Scientist: The surface this nanobody covers is a patch of strands and adjoining loops, edged by a short helix, on the molybdopterin synthase sulfur carrier subunit of a Verrucomicrobiales bacterium.

The target is: MNNIIKQRKRKFPSVNIKIYYRGQLADLINSTTEEITIDSPISLIDLLNNLAKKKDATVNDFIFDENNNLRKSLLIAVDNNQVIDLSAMTIDRDCEITLFPPIAGG

The starting binder is: QVQLQESGGGLVQPGGSLRLSCAASGSTFGIYAMGWYRQVPGKERELVATIFSDGMTIFADSARGRFTISRGNAKNTVYLQMNNLKPEDTAVYYCWSESRRRPDDYTWGQGTQVTVSS

Here is the predicted structure of the unmutated complex.
């Protein structure tokens, strides 16, 4: 029966995302890049939550503050353009994401 | 320690261009990123552009398509080419750098004024 196979192949096509970790984040993760695959559209904020769950607490602290809000100091870019409103950004196609936590002050 | 020296600011008419330069000196070994932030009085500093040691760049939305950032051959100088300038671009522009020698190892320049006015 071909119907079951056809239904499975109608899923959202896989999307490949390349993550660039910059600055201190690269050191904490011990990598400068990571490639991930998603099987359904995801908001950028949810993607970051999922990414942080796979890392230890020190990585999560560079992404979220103590109140579980995104750190204002974290520079986040999609395809080399800074994104300010992460909840309004949906990832549904291949892209590159950069995470860079520059810290202001001396 | 790293010291940053900005130059190239000034007064320009709308639609004009300026090229900012930032020269790093001192303990420049291991500089990982350099770039530009800007500040309008009464507001927080905001990103303009960053260039990493591998040549990757990031731009704020306000700069996209109008500004370019590049690095000199010696890697210790960064340039911001600003084209089609608008009154909204009026600000103090700060060079900054980050090194991977220690956590929080970064430096700000003293800033250079850019004024876009007819």
């Amino acid at each position: 029966m071909n119907n079951i196979i056809k239904q499975r192949k109608r899923k959202f096509p896989s999307v490949n995302i390349k993550i660039y970790y910059r600055g201190q984040l690269a050191d904490l993760i011990n990598s400068t890049t990571e490639e991930i695959t998603i099987d359904s559209p995801i908001s950028l904020i949810d993607l970051l939550n999922n990414l942080a769950k796979k890392k230890d607490a020190t990585v999560n602290d560079f992404i979220f503050d103590e109140n579980n809000n995104l750190r204002k100091s974290l520079l986040i870019a999609v395809d080399n353009n800074q994104v300010i409103d992460l909840s309004a950004m949906t990832i549904d196609r291949d892209c590159e994401i950069t995470l860079f936590p520059p810290i202001a002050g001396g | 320690q790293v010291q940053l020296q900005e130059s190239g600011g000034g007064l320009v008419q709308p639609g004009g261009s300026l090229r900012l330069s930032c020269a790093a000196s001192g303990s420049t070994f291991g500089i990982y990123a350099m770039g530009w932030y800007r500040q309008v009085p009464g507001k927080e500093r905001e990103l303009v552009a960053t260039i990493f040691s591998d040549g990757m760049t990031i731009f704020a939305d306000s700069a996209r398509g109008r500004f370019t950032i590049s690095r000199g051959n010696a890697k210790n100088t960064v340039y911001l080419q600003m084209n089609n300038l608008k009154p909204e671009d009026t600000a103090v522009y700060y060079c900054w750098s980050e090194s991977r020698r220690r956590p929080d190892d970064y430096t700000w320049g003293q800033g250079t004024q850019v004024t876009v006015s007819s």

How do they meet?

Colleague: Every structure and binding outcome here is a model's prediction, with nothing measured experimentally. Numbering runs sequentially along each chain, without an antibody scheme. The binder's CDR2 lies across the target's strands, from R22 and F100 to the loop holding N80 and Q82. CDR1 meets target R22 and G23, while CDR3 reaches F100 and the helix bearing Q24 and D27.

Scientist: The opening round swaps a binder residue in CDR2, I58H. What happens?

Colleague: The modelled interaction gets much weaker. Binder I58 rests on target L75, A77 and T98, and with histidine no reliable complex emerges. A polar ring probably suits this largely nonpolar patch poorly.

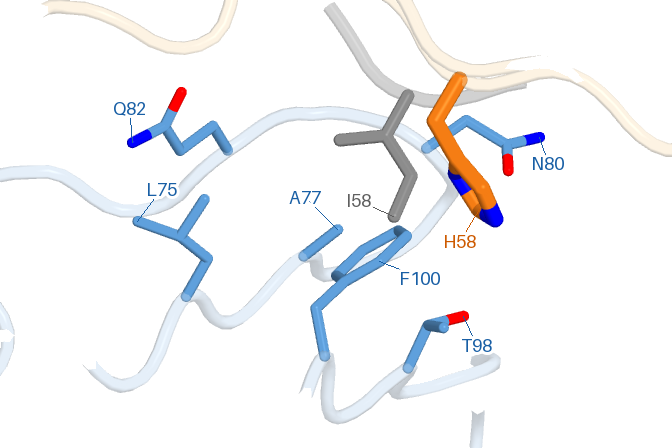
I58H near target L75, A77 and T98, with the old side chain gray, the new one orange and target residues blue. These views use one predicted model apiece and draw its polar contacts as dashes; some don't hold up in repeat predictions, and the text doesn't count them.

Scientist: What about F52W/D54N, both in CDR2?

Colleague: That pair scores far below the start. Binder F52 lies against target R22 and F100, and binder D54 forms a salt bridge with R22. Enlarging the ring while removing the charge leaves no dependable pose, though either swap could be responsible.

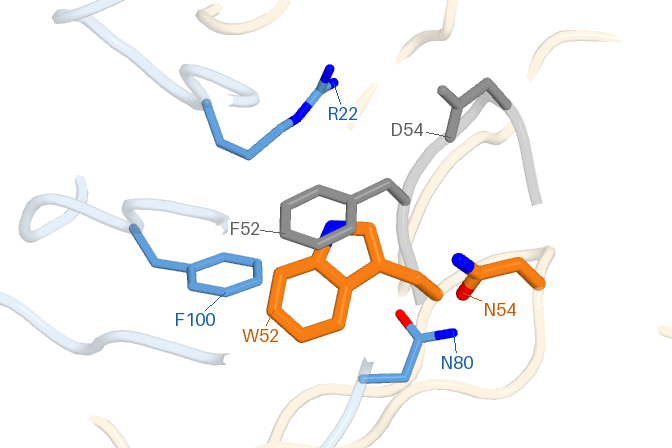
F52W/D54N beside target R22, N80 and F100.

Scientist: And M56Q/Y106T, in CDR2 and CDR3?

Colleague: The calculation favors it, making it the best design so far. Binder M56 leans on target Y20 and R22, whereas Q56 hydrogen-bonds to target R22, N80 and T98. Meanwhile, the smaller T106 only grazes target I103 and A104, where tyrosine packed, and binder T57 loses its backbone hydrogen bond to N80. An amide among polar neighbors plausibly explains the gain, but neither swap is tested alone.

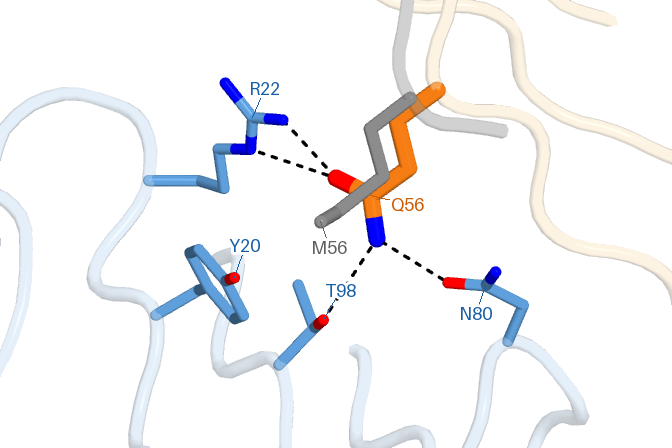
M56Q among target Y20, R22, N80 and T98.

Scientist: With both carried forward, how does F52I/T57N fare?

Colleague: It is predicted to be very harmful. The binder gives up its ring against target R22 and F100, and cannot be placed with confidence. Its T57 only brushes target N80, so I suspect F52I, although this pair cannot settle that.

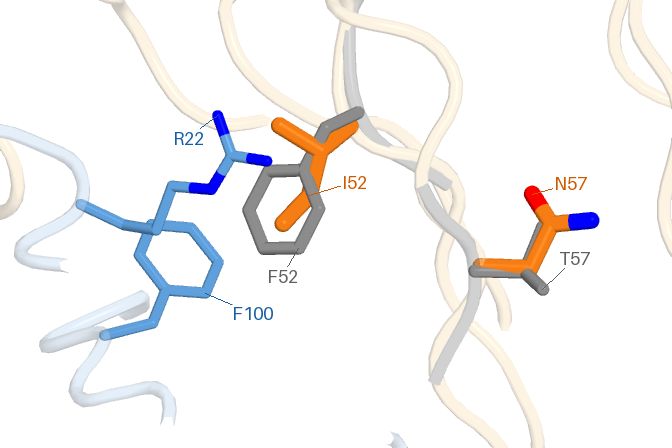
F52I/T57N laid onto the earlier pose, near target R22 and F100.

Scientist: Then what does F52I do alone?

Colleague: It also scores far below the best design so far, again without a trustworthy pose, so this swap suffices for the loss. Isoleucine is hydrophobic but lacks the flat face that phenylalanine can offer the target's arginine and aromatic ring.

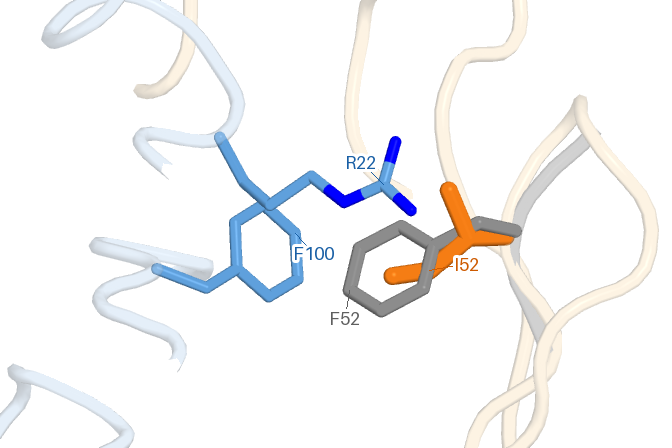
F52I laid onto the earlier pose, beside target R22 and F100.

Scientist: And F52V?

Colleague: The calculation strongly disfavors it and finds no convincing placement. Valine is shorter still, and presumably cannot fill the space against target R22 and F100.

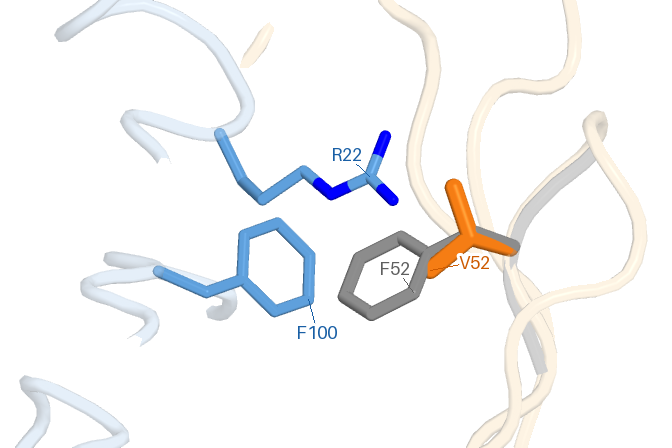
F52V laid onto the earlier pose, beside target R22 and F100.

Scientist: What comes of T57P/R100K, in CDR2 and CDR3?

Colleague: The modelled interaction gets stronger, and this becomes the best design so far. Binder K100 keeps arginine's salt bridge to target D27 and adds contact with G23. Binder P57, like the threonine, hardly reaches target N80, though proline may stiffen the loop. Elsewhere, binder F52 gains contact with target T98, while binder W108 loses target I103. The credit belongs to the pair.

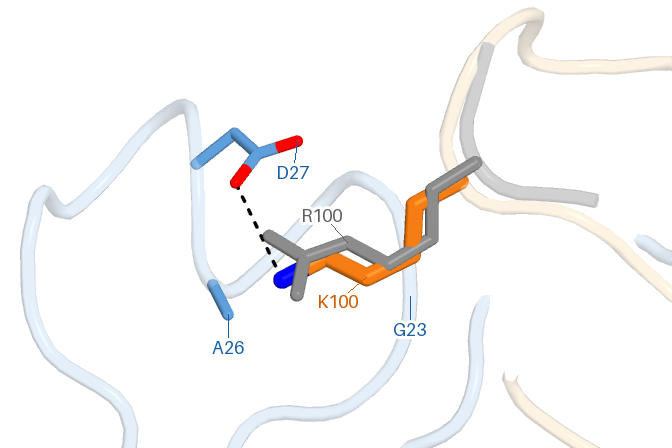
R100K near target G23, A26 and D27.

Scientist: Building on that, what about Y32R/F59N, in CDR1 and CDR2?

Colleague: It scores far lower, and the binder sits differently. Binder Y32 rests on target G23 and F100, but R32 instead hydrogen-bonds to target T98. Binder F59 pairs backbone to backbone with target N80 and Q82, whereas N59 has only a backbone hydrogen bond to Q82. The new bond apparently cannot make up for the lost arrangement.

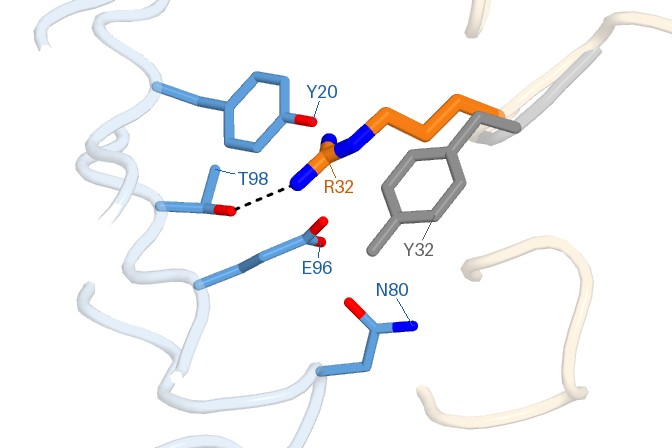
Y32R with the old binder laid onto the new pose, near target Y20, N80, E96 and T98.

Scientist: How does F52N do?

Colleague: This swap is predicted to be very harmful. Binder F52 nestles against target R22, T98 and F100, while N52, in a different pose, merely skims N80. A small polar amide seems unable to replace the ring's broad surface.

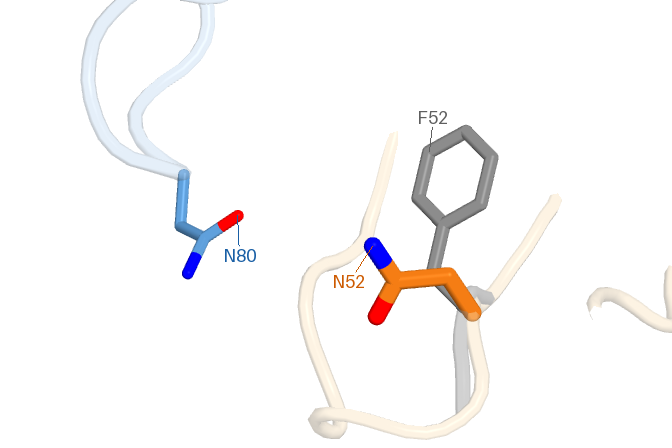
F52N with the old binder laid onto the new pose, near target N80.

Scientist: And Y32K/P103R, in CDR1 and CDR3?

Colleague: The modelled interaction gets far weaker, and the pose changes. Binder K32 scarcely meets target R22, abandoning tyrosine's contacts with G23 and F100. Binder P103 sits on target Q24, whereas R103 reaches target A26, N30 and T32, hydrogen-bonding to N30. Fresh contacts can accompany a poorer prediction overall.

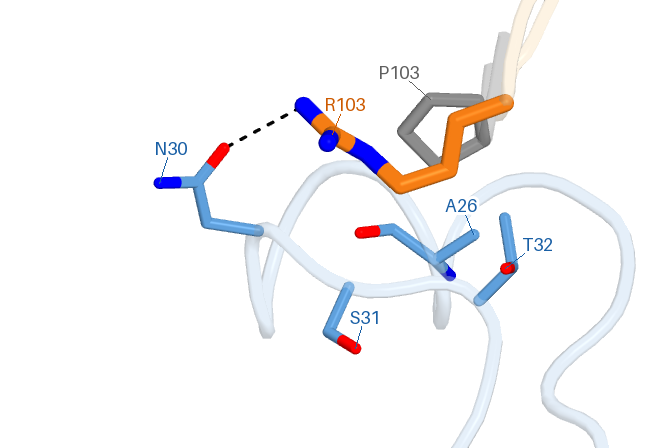
P103R with the old binder laid onto the new pose, near target A26, N30, S31 and T32.

Scientist: What does Y32F/D54N give?

Colleague: It is heavily disfavored by the calculation, with no reliable complex. Both swaps nearly preserve shape, but the binder loses a hydroxyl near target G23 and the charge paired with target R22. The salt bridge is a plausible cause, though the hydroxyl may matter too.

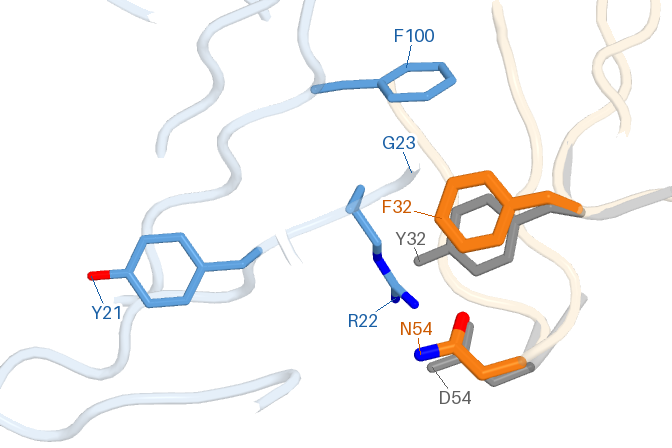
Y32F/D54N laid onto the earlier pose, near target Y21, R22, G23 and F100.

Scientist: How about F52Q/P103S?

Colleague: That lands far below the best design so far, and its placement is uncertain. The binder loses the ring against target R22, T98 and F100, along with the proline on target Q24. The earlier single swaps suggest that losing the ring could be enough.

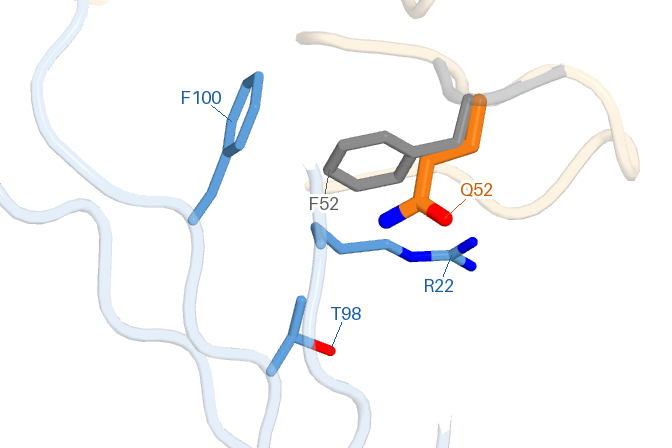
F52Q laid onto the earlier pose, near target R22, T98 and F100.

Scientist: And D54F/F59A, within CDR2?

Colleague: A much weaker interaction is predicted, without a credible pose. Phenylalanine cannot replace binder D54's salt bridge to target R22. Alanine could in principle keep the backbone bonds to target N80 and Q82, so any contribution from that swap is unclear.

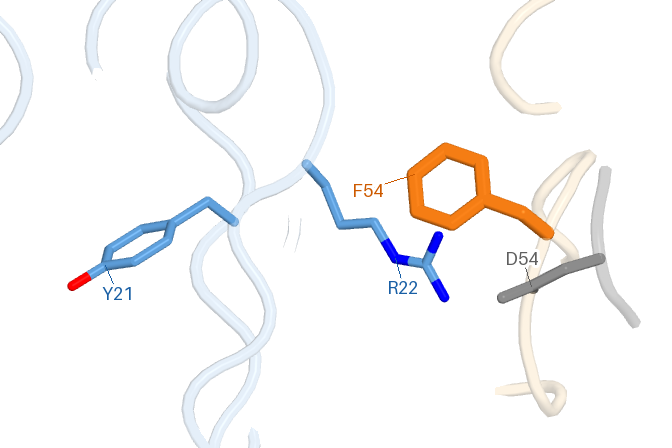
D54F laid onto the earlier pose, beside target Y21 and R22.

Scientist: What happens with F52G/F59Y?

Colleague: The pair is predicted to be very harmful, and no dependable complex forms. Glycine removes the whole binder side chain facing target R22, T98 and F100. That seems a likelier cause than adding a hydroxyl at binder position 59, whose bonds to the target use its backbone.

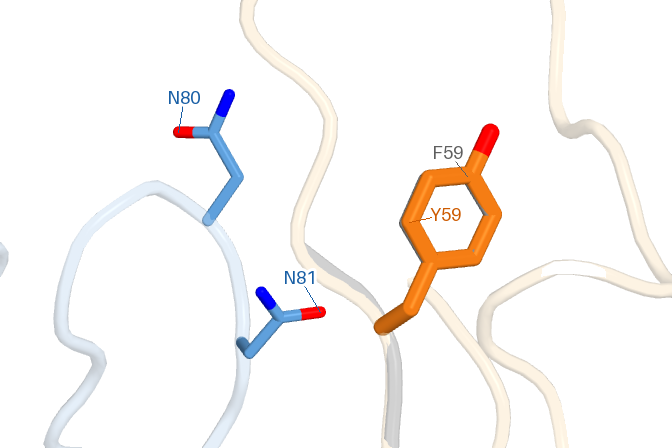
F59Y laid onto the earlier pose, near target N80 and N81.

Scientist: How does I58H behave in the present design?

Colleague: It scores far below the best design so far. Binder I58 now contacts target A77, N80 and T98, and histidine again leaves the pose unresolved. The same result in two backgrounds suggests that this site prefers a compact aliphatic side chain.

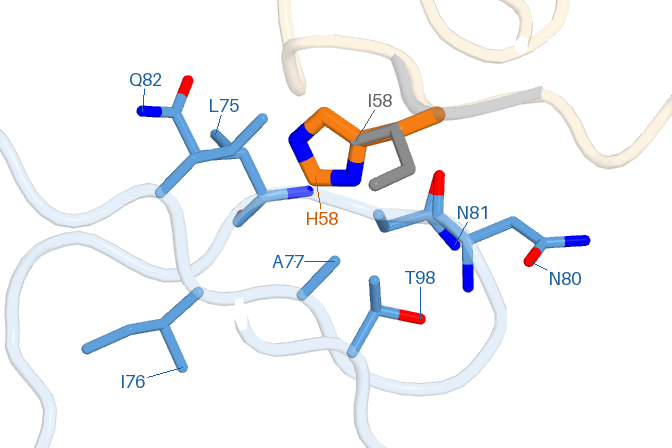
I58H laid onto the earlier pose, near target L75, A77, N80 and T98.

Scientist: What about E98Y, in CDR3?

Colleague: It is predicted to be helpful and becomes the best design so far. Binder E98 touches target F100, while Y98 covers both F100 and P102. Binder Y32 also gains a hydrogen bond to the backbone of target G23. This swap stands alone, so it earns the credit, probably because an aromatic ring suits phenylalanine and proline better than a carboxylate does.

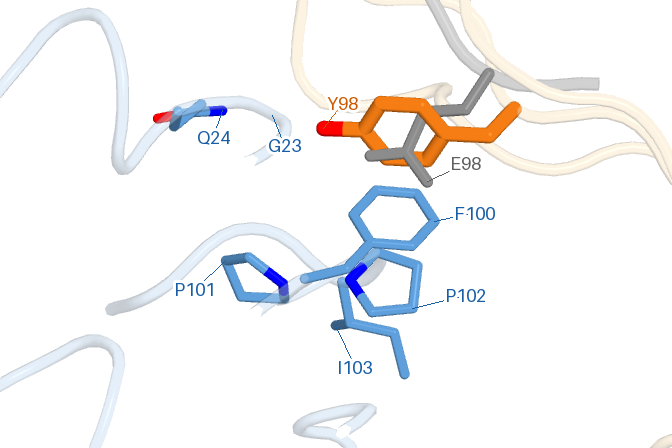
E98Y near target G23, Q24, F100, P101, P102 and I103.

Scientist: Keeping that, how does F52W/F59Q fare?

Colleague: The calculation strongly disfavors it, and the pose shifts. Binder W52 still meets target R22 and F100 but misses T98. Binder Q59 retains the backbone pairing with target N80 and Q82 and adds a hydrogen bond to N81. However, binder Y32 and A33 lose target F100, and binder Y98 loses P102. The larger ring may push the partners out of register, though its effect is not isolated.

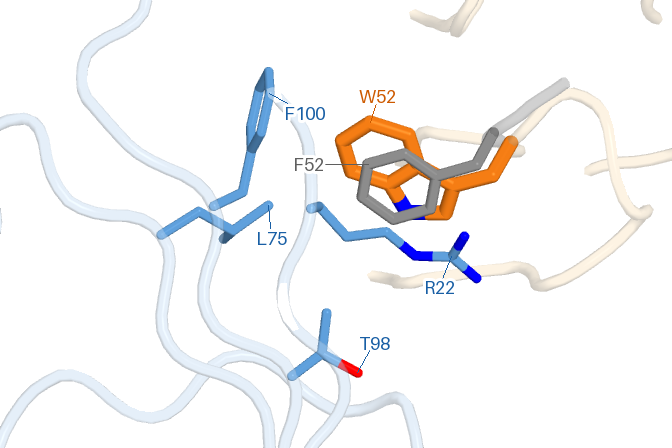
F52W among target R22, L75, T98 and F100.

Scientist: Which design comes out best overall?

Colleague: The one carrying M56Q/T57P/E98Y/R100K/Y106T. It scores far above the start, and its interface is predicted with confidence.

Its sequence is: QVQLQESGGGLVQPGGSLRLSCAASGSTFGIYAMGWYRQVPGKERELVATIFSDGQPIFADSARGRFTISRGNAKNTVYLQMNNLKPEDTAVYYCWSYSKRRPDDTTWGQGTQVTVSS

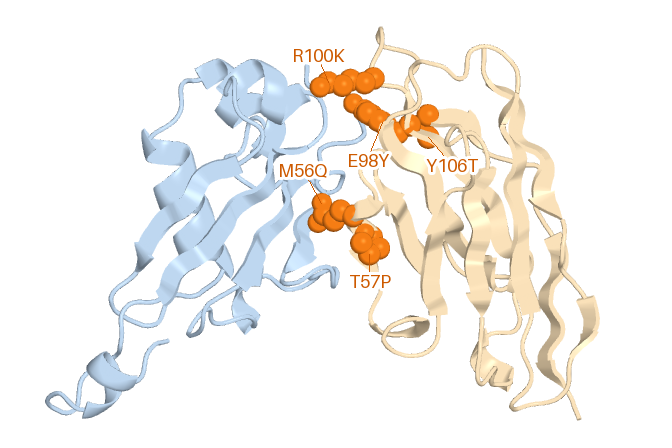
The final complex, with the target pale blue, the binder pale orange and side chains that differ from the start as orange spheres.

Scientist: So what does this target want from a binder?

Colleague: The predictions favor an aromatic cluster around target F100: binder Y32, F52, W96 and Y98, with A33 alongside. The clearest preferences come from single swaps: phenylalanine at binder position 52, isoleucine over histidine at 58 against target L75, A77 and T98, and tyrosine over glutamate at 98.

Around that core, the favored design pairs binder D54 with target R22 and binder K100 with target D27. Binder Q56 hydrogen-bonds to target R22, N80 and T98, and the backbone of binder F59 pairs with target N80 and Q82. These positions change only alongside others, as do the binder's P57 and T106, so their individual worth is less certain.

The predictions argue against small, branched or polar replacements for binder F52, and against histidine at 58. More tentatively, they disfavor tryptophan at 52, losing the acid at 54, and replacing Y32 or F59, even when the replacement offers a new hydrogen bond.